Interviewer: A tryptophan on a short helix, flanked by loops and strands, marks this site on an Actinomycetes peptidase S24/S26A/S26B/S26C domain-containing protein.

The target is: MQLGIAVVRGRSMLPTYRDGDRLLVLYGARVVRGRAHVVDLPPGPDGPRPVAVKRVTRRDGDGWWVECDNPAEGVDSWTVGALPESAVRARVVTRLPHRRTG

The starting antibody Fv is: VH: EVQLVQSGAEVKKPGASVKVSCKASGYTFTSNPVHWVRQAPGQGLEWIGGIAIRPGSTKYRQKFQGRVTMTADTSTSTVYMELSSLRSEDTAVYYCARGIILRGPFRVRAWIDVWGQGTLVTVSS VL: DVQVTQSPSSLSASVGDRVTITCRSSQSLYNSFVNSLLSWYLHKPGKAPQLLIYEASIRHSGVPDRFSGSGSGTDFTLTISSLQPEDFATYYCMQLLYSVITFGQGTKVEIK

Predicted structure:
């Protein structure tokens, strides 16, 4: 297991996480239902997988069902199906404090 | 061959609840989500929510949160939608529909192809 | 929510006419993971909706060749090359890229 920092992009995890939030994550950690995780979404026809933050909500066969906290603005398992075990890269531990400007 | 067969029409008073069933046949029930869509008189189609059968996950459009519950019984291959605290605006034909998600090595494909026949729910005082 | 807006809301046409219906999405439906997840449905009163086109341009099994779809991103078109008597119906576009599924408001195609 290895600690890292993930930076939230976009609005798919609102209200839980905002664009620009910095998250402490554990790569290689056990998947925990109900927790947010860093995941690889399936590759597209034109490019590499983007890394995303999604909530693992349910086991689905040999994989994991993942959901946005803000479904109106994100792609999750309702569109791409369950993710394989290998696509769930890290578990989110906590949001790190932002340095305020001003 | 693939069929979704819904329960019959319902007449309800405001404040009551309705539970519509949708029985699937001709495919592996647990492999595909089921969506619910309604059409009120003179209106277009409106998505209510869906249920992913195998994981047991549900998702509801925000306007129905707190009033709708979707469940599945895998032993009878049947999905249920229950809508509570009915209002006259809930008068509509309610449809279940099968979603398809195919995860390939290069991309994901998705659509909704098979629909139930519809269930008229009338809410009147 | 992502909105999809159809144009026109209704039209009158004769058998044999070429009919074009457009659908515009408030957000791009292109995603590097999937094709444009935009479908077209035909709906007649008293009947279930019928899938015509999925992934913007792929005809569903059994749908006649006169139906075709095109477009990507935000702008999509359904074309009926030669309208038949059974094609008088209301047509809906639907996006399912994002988790909340949304339909266009519908286009009613009426006999002239």
């Amino acid at each position: 297991m290895q600690l890292g920092i993930a930076v939230v992009r976009g609005r798919s995890m609102l209200p839980t996480y905002r664009d620009g939030d910095r998250l402490l994550v554990l790569y290689g950690a056990r998947v925990v239902r109900g927790r947010a995780h860093v995941v690889d979404l399936p590759p597209g026809p034109d490019g590499p997988r983007p890394v995303a933050v999604k909530r693992v909500t349910r086991r689905d066969g040999d994989g994991w069902w993942v959901e946005c906290d803000n479904p109106a603005e994100g792609v999750d398992s309702w569109t791409v199906g369950a993710l394989p075990e290998s696509a769930v890269r890290a578990r989110v531990v906590t949001r790190l404090p932002h340095r305020r400007t001003g | 061959e693939v069929q979704l067969v819904q329960s019959g029409a319902e007449v309800k008073k405001p404040g009551a609840s309705v539970k519509v069933s949708c029985k699937a046949s001709g495919y592996t029930f647990t492999s595909n989500p089921v969506h619910w869509v309604r059409q009120a008189p003179g209106q277009g189609l409106e998505w209510i929510g869906g249920i992913a059968i195998r994981p047991g996950s549900t998702k509801y459009r925000q306007k129905f949160q707190g009033r709708v519950t979707m469940t599945a019984d895998t032993s009878t291959s049947t999905v249920y939608m229950e809508l509570s605290s009915l209002r006259s605006e809930d008068t509509a034909v309610y449809y279940c529909a099968r979603g398809i998600i195919l995860r390939g090595p290069f991309r994901v494909r998705a659509w909704i192809d098979v629909w139930g026949q519809g269930t008229l729910v009338t809410v009147s005082s | 929510d992502v909105q999809v807006t159809q144009s026109p809301s209704s039209l009158s046409a004769s058998v044999g006419d070429r009919v074009t219906i457009t659908c515009r999405s408030s957000q791009s439906l292109y995603n590097s993971f999937v094709n444009s997840l935009l479908s077209w449905y035909l709906h007649k009163p008293g009947k279930a909706p019928q899938l015509l086109i999925y992934e913007a341009s792929i005809r569903h099994s059994g749908v006649p060749d006169r139906f075709s779809g095109s477009g990507s991103g935000t702008d999509f078109t359904l074309t009926i090359s030669s309208l038949q008597p059974e094609d008088f119906a209301t047509y809906y576009c639907m996006q399912l890229l994002y988790s909340v599924i949304t339909f266009g408001q519908g286009t009613k195609v009426e006999i002239k």

H: and L: mark its heavy and light chains, each numbered sequentially, and target residues have no prefix. How are changes judged?

Designer: Every structure and outcome is computed rather than measured, by predicting complexes and comparing their interfaces. Each candidate is made from the template, the best design so far, and judged against it.

Interviewer: What does H:P55->Y/H:R103->M/H:F106->P/H:V108->K do?

Designer: Predicted binding is far weaker. In the template, H:P55 in CDR-H2 rests against R58, D60 and W65. In CDR-H3, H:R103 hydrogen-bonds to the A82 backbone and H:V108 lies against P42 and V80. Lysine may suit that nonpolar patch poorly, but the candidate cannot be placed reliably, so the cause stays open.

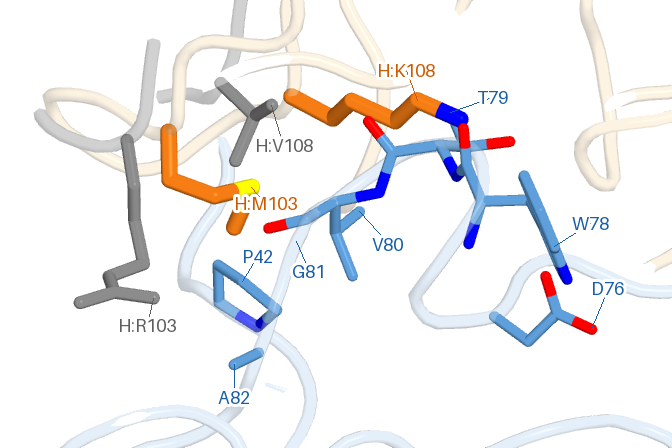
H:R103->M/H:V108->K overlaid on the template's pose near P42, V80 and A82, with old side chains gray, new ones orange and target residues blue. Only one of the repeated predictions is pictured each time, with dashes for its possible hydrogen bonds; some don't hold up in repeat predictions, and the text doesn't count them.

Interviewer: And H:A52->S/L:F33->I/L:N35->V/L:V100->M?

Designer: This is expected to hurt badly. H:A52 sits against both W65 and W78, while L:F33 in CDR-L1 meets L41, P50 and V75. Adding a hydroxyl to the first hydrophobic patch or removing a ring from the second could be costly, though there is no dependable pose to check.

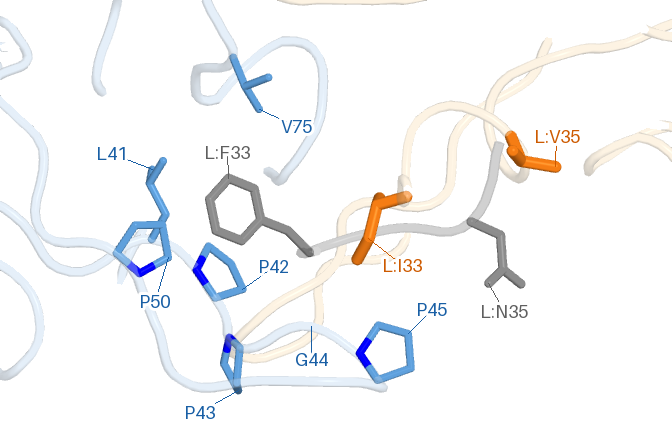
L:F33->I/L:N35->V on the template's pose, beside L41, P45, P50 and V75.

Interviewer: How does H:P33->M/H:S57->E/H:R103->I/L:Y98->F fare?

Designer: It is predicted to be strongly deleterious, and its placement is uncertain. The template's H:S57 touches W65, and L:Y98 lies along E73 and G74. Glutamate at H:57 might be repelled by nearby E67, and isoleucine cannot make arginine's side-chain bond to A82.

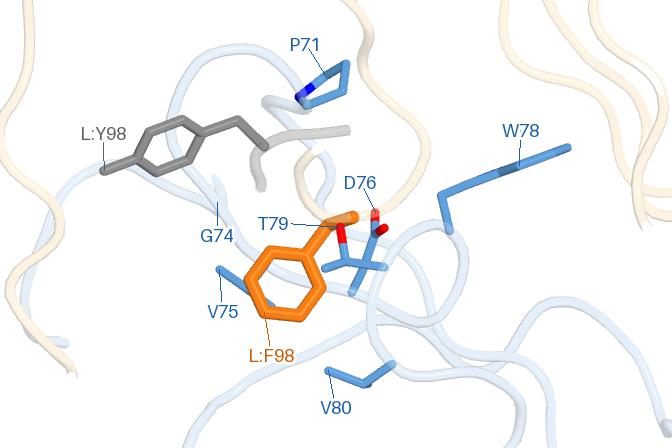
L:Y98->F on the template's pose, near P71, G74 and V75.

Interviewer: What about H:P55->E/H:G56->L/H:S57->E/H:F106->L?

Designer: Predicted binding is much weaker, with no trustworthy pose. Three compact CDR-H2 residues facing R58 and W65 are replaced together. Proline and glycine often shape tight turns, and the glutamates would approach D60 and E67, so both distortion and repulsion are plausible.

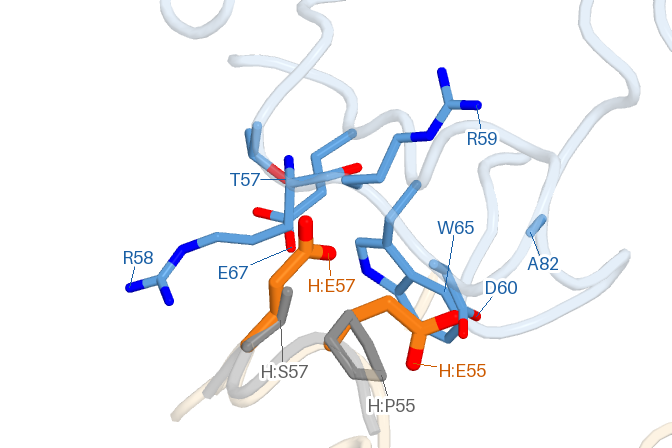
H:P55->E/H:S57->E on the template's pose, facing R58, D60, W65 and E67.

Interviewer: What comes of H:P55->Y/L:F33->Y/L:Y98->L/L:V100->L?

Designer: The set is expected to hurt greatly. It alters contacts with the R58 strand, the L41 patch and the P71 loop at once, and the new contacts cannot be read reliably. Every candidate replacing H:P55 so far does poorly, although none isolates it.

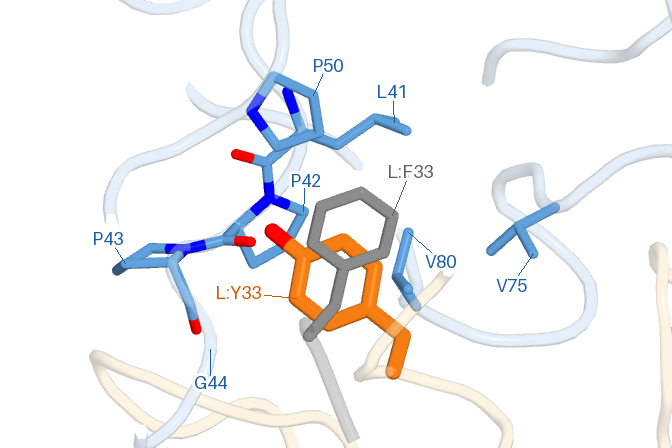
L:F33->Y on the template's pose, among L41, P50 and V75.

Interviewer: And H:S57->T/L:L96->F?

Designer: Predicted binding is weaker. Threonine at H:57 trades serine's contact with W65 for a hydrogen bond to E67, while the larger L:F96 only grazes W78 and T79. The bond may not repay the lost packing, or the ring may fit awkwardly.

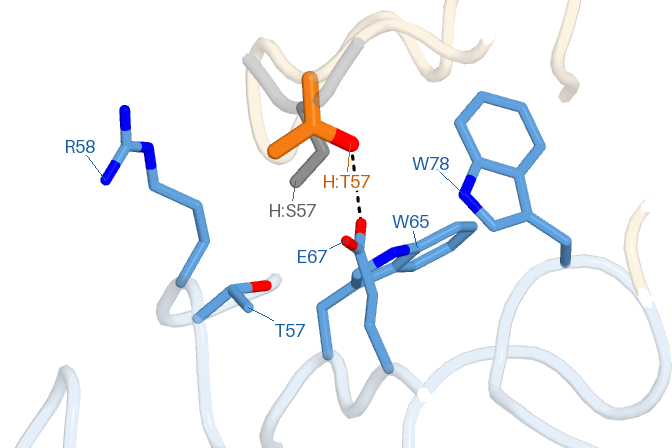
H:S57->T with W65 and E67.

Interviewer: What happens with H:F106->G/H:A110->N?

Designer: The pair is expected to help, and it becomes the template. H:A110 scarcely reaches T79, whereas asparagine hydrogen-bonds to the backbone of W78 and T79. Position H:106 skims P43, G44 and P45 with or without its ring. Nearby, H:R103 gains contact with P42 and H:I101 loses T79. An amide pairing with the helix backbone is a plausible cause, but glycine may also let CDR-H3 settle differently.

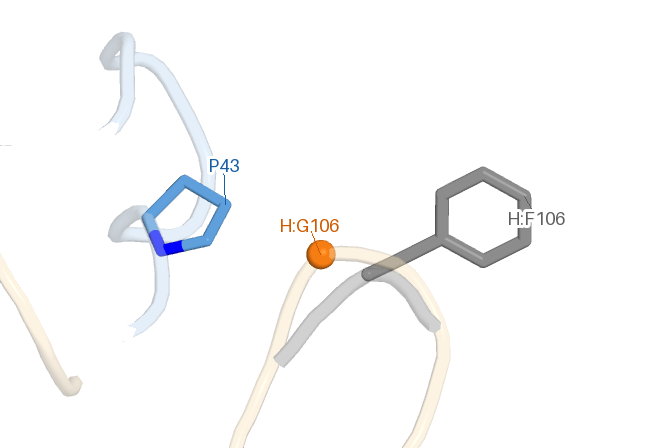
H:F106->G beside P43.

Interviewer: How about H:N32->H/H:G99->R/H:R103->K/L:V100->L?

Designer: Predicted binding is stronger, so all four changes enter the template. Glycine at H:99 has no lasting contact, but arginine is long enough to hydrogen-bond to the W78 backbone. Leucine at L:100 extends valine's P71 contact to A72. H:K103 keeps the bond to A82 while giving up P42 and V80, and position H:32 stays off the target. Elsewhere, H:K59 gains a salt bridge with E67, H:I101 regains T79, and H:N110 loses its bond to W78. The extra reach at H:99 and L:100 may explain the gain, though neither is tested alone.

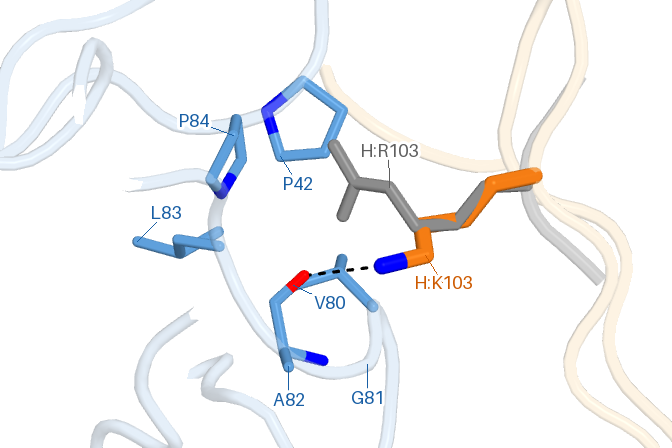
H:R103->K near P42, V80 and A82.

Interviewer: What does H:I51->S/H:R54->N/H:P55->I/H:V108->S do?

Designer: It is predicted to be highly deleterious. The salt bridge from H:R54 to D60 becomes a hydrogen bond from an uncharged amide. Isoleucine keeps proline's packing partners but loses the backbone bond to R58, and H:S57 shifts from W65 to E67. Serine at H:108 leaves P42 and hardly reaches V80. Lost charge pairing and lost hydrophobic cover could both contribute.

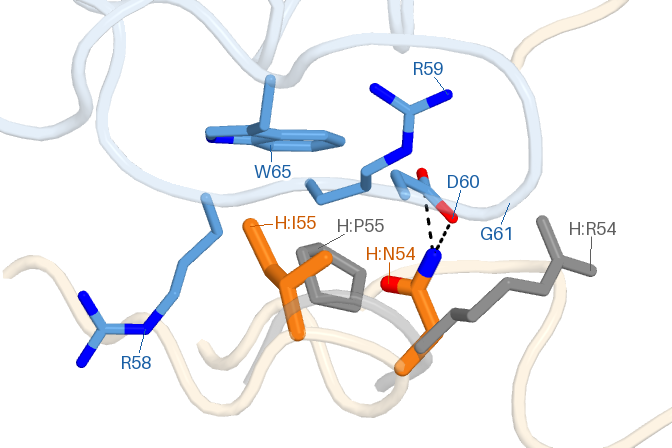
H:R54->N/H:P55->I against R58, D60 and W65.

Interviewer: And H:I101->Y/H:N110->D/L:F33->H/L:S99->M?

Designer: Predicted binding is far weaker, and no reliable pose emerges. In the template, H:I101 covers T79 through G81, H:N110 bonds to the T79 backbone, L:F33 covers the L41 patch, and L:S99 bonds to P71 and D76. Aspartate lacks asparagine's hydrogen-bond donor, methionine lacks serine's hydroxyl, histidine adds polarity and tyrosine adds bulk. Any of these could matter.

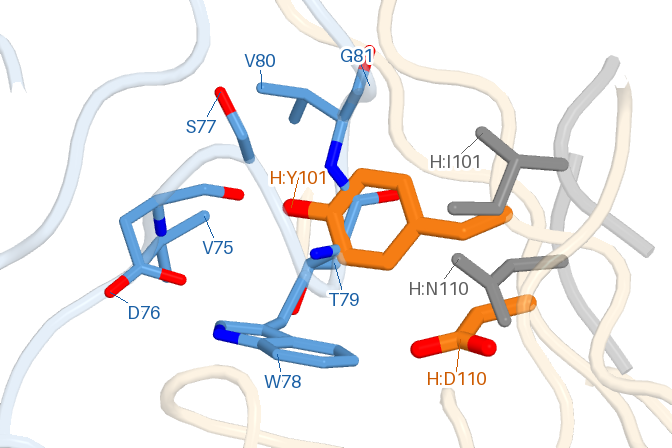
H:I101->Y/H:N110->D on the template's pose, along W78, T79, V80 and G81.

Interviewer: Where does L:V34->A/L:S99->N land?

Designer: It is expected to hurt. Serine at L:99 in CDR-L3 nestles against P71 and W78, pairs backbones with P71 and hydrogen-bonds to D76. Asparagine exchanges all that for a bond to the N70 backbone, and the H:K59 salt bridge also goes. Since L:34 is peripheral in either form, I suspect this niche prefers the smaller serine.

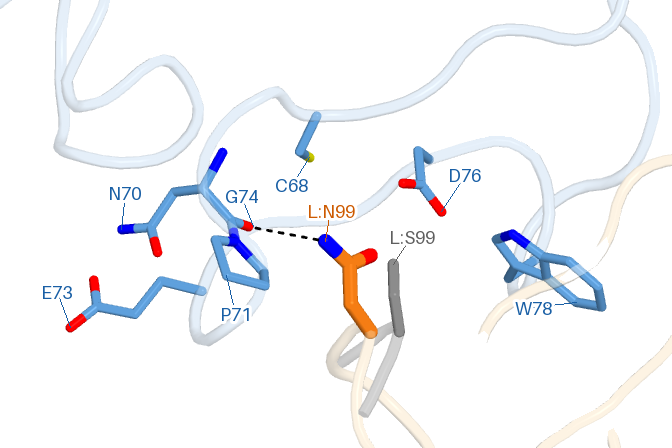
L:S99->N among N70, P71, D76 and W78.

Interviewer: What about H:S57->P/H:R107->S?

Designer: That pair is predicted to be deleterious. Proline retains W65 and adds R58, but the short serine gives up arginine's packing against P45. H:R54 also stops packing against D60, and L:S99 against W78. These losses may outweigh the gains, which include a backbone bond between L:L100 and P71.

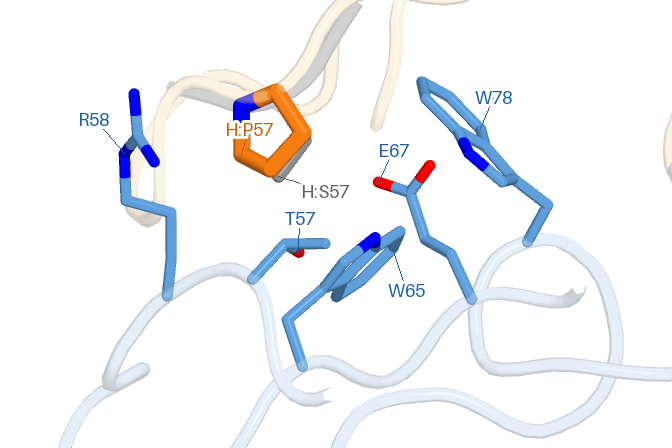
H:S57->P beside R58 and W65.

Interviewer: How does L:S32->F/L:F33->Y compare?

Designer: Predicted binding is about the same. L:S32 only brushes the target in this template, whereas phenylalanine lies against R49 and pairs its backbone with G44. Tyrosine at L:33 keeps L41 and V75 and swaps P50 for R49. Either ring seems acceptable at L:33 in this setting, but the contacts do not explain why the additions bring nothing.

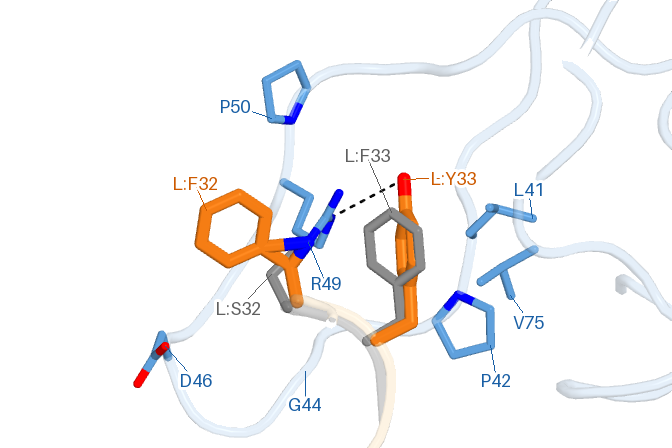
L:S32->F/L:F33->Y with L41, G44, R49, P50 and V75.

Interviewer: And H:G56->A/L:S32->M/L:L37->F/L:L97->K?

Designer: Here predicted binding is weaker. L:M32 gains packing against P50 and L:F37 against T79, but lysine at L:97 loses leucine's contact with V75. Both H:55 and H:56 lose their backbone bonds to R58, as L:S99 does to P71. Alanine may disturb the turn, and added bulk elsewhere apparently does not compensate.

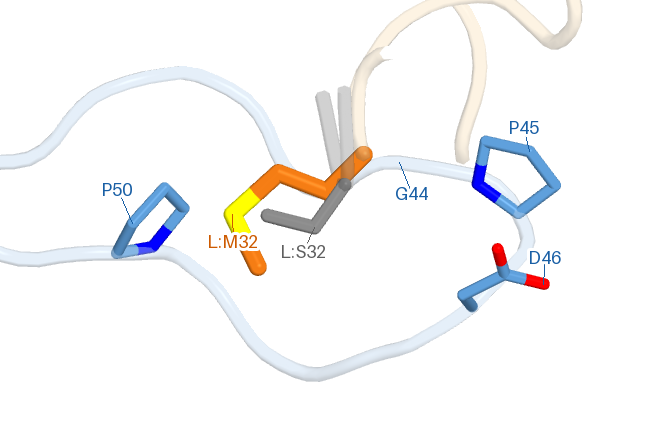
L:S32->M near G44, P45 and P50.

Interviewer: What comes of H:R99->K/H:R107->V/L:Y30->S/L:S32->F?

Designer: The combination is predicted to be neutral. Lysine preserves arginine's bond to the W78 backbone, and valine keeps P45 while adding G44. L:F32 meets P50, and L:30 loses only a glancing touch on D46. Set beside the earlier serine, valine suggests that H:107 needs packing surface more than charge.

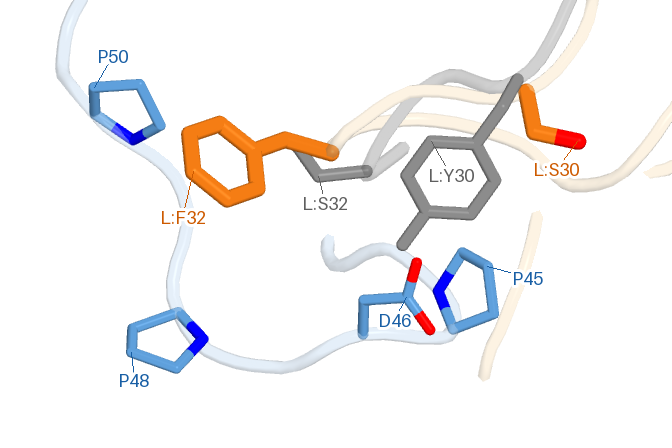
L:Y30->S/L:S32->F near D46 and P50.

Interviewer: And H:H35->Q/L:Y30->G?

Designer: Little difference in binding is expected. Glutamine loosens histidine's contact with W78, and glycine drops the faint touch on D46. H:N110 regains its bond to W78 while H:I101 loses T79. Neither replaced ring appears essential, and the template stays.

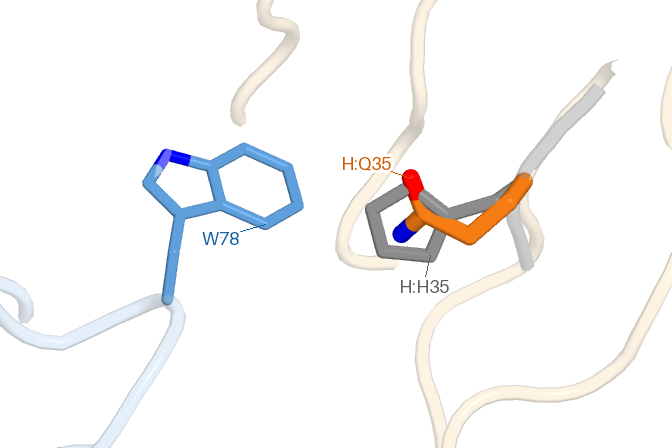
H:H35->Q beside W78.

Interviewer: Which design is best overall?

Designer: It carries H:F106->G/H:A110->N together with H:N32->H/H:G99->R/H:R103->K/L:V100->L. Its predicted binding is far stronger than the starting design's, and its interface is modelled with confidence.

Its sequence is: VH: EVQLVQSGAEVKKPGASVKVSCKASGYTFTSHPVHWVRQAPGQGLEWIGGIAIRPGSTKYRQKFQGRVTMTADTSTSTVYMELSSLRSEDTAVYYCARRIILKGPGRVRNWIDVWGQGTLVTVSS VL: DVQVTQSPSSLSASVGDRVTITCRSSQSLYNSFVNSLLSWYLHKPGKAPQLLIYEASIRHSGVPDRFSGSGSGTDFTLTISSLQPEDFATYYCMQLLYSLITFGQGTKVEIK

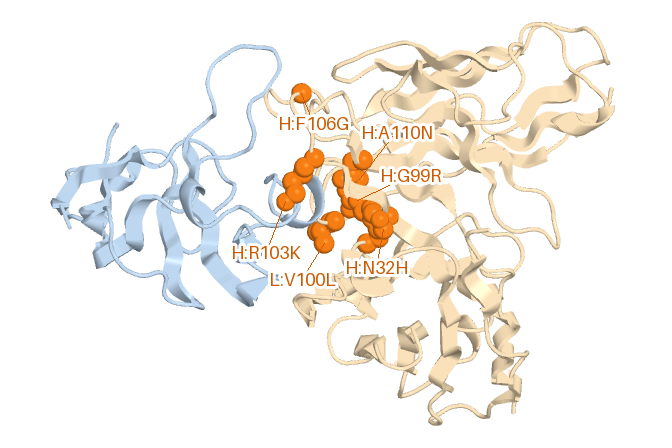
The final complex, with the target pale blue, the binder pale orange and side chains that differ from the start as orange spheres.

Interviewer: What does this target want from a binder?

Designer: The predictions favor hydrogen-bond donors that reach the backbone of W78 and T79: arginine or lysine at H:99 and asparagine at H:110. Beside the W78 ring they favor small residues, H:A52 and L:S99. Around these they favor nonpolar surface, with H:I101 and H:V108 at V80, L:L97 at V75, L:L100 at P71 and A72, phenylalanine or tyrosine at L:33, and enough side chain at H:107 to cover P45. Along the strands, they favor H:R54 and H:K59 opposite D60 and E67, with H:P55 and H:G56 offering their backbone to R58.

Because the changes come in groups, these preferences are inferences. On that footing, the predictions argue against acidic or bulky residues in the CDR-H2 turn, polar replacements on the hydrophobic patches, and added bulk that costs backbone hydrogen bonds.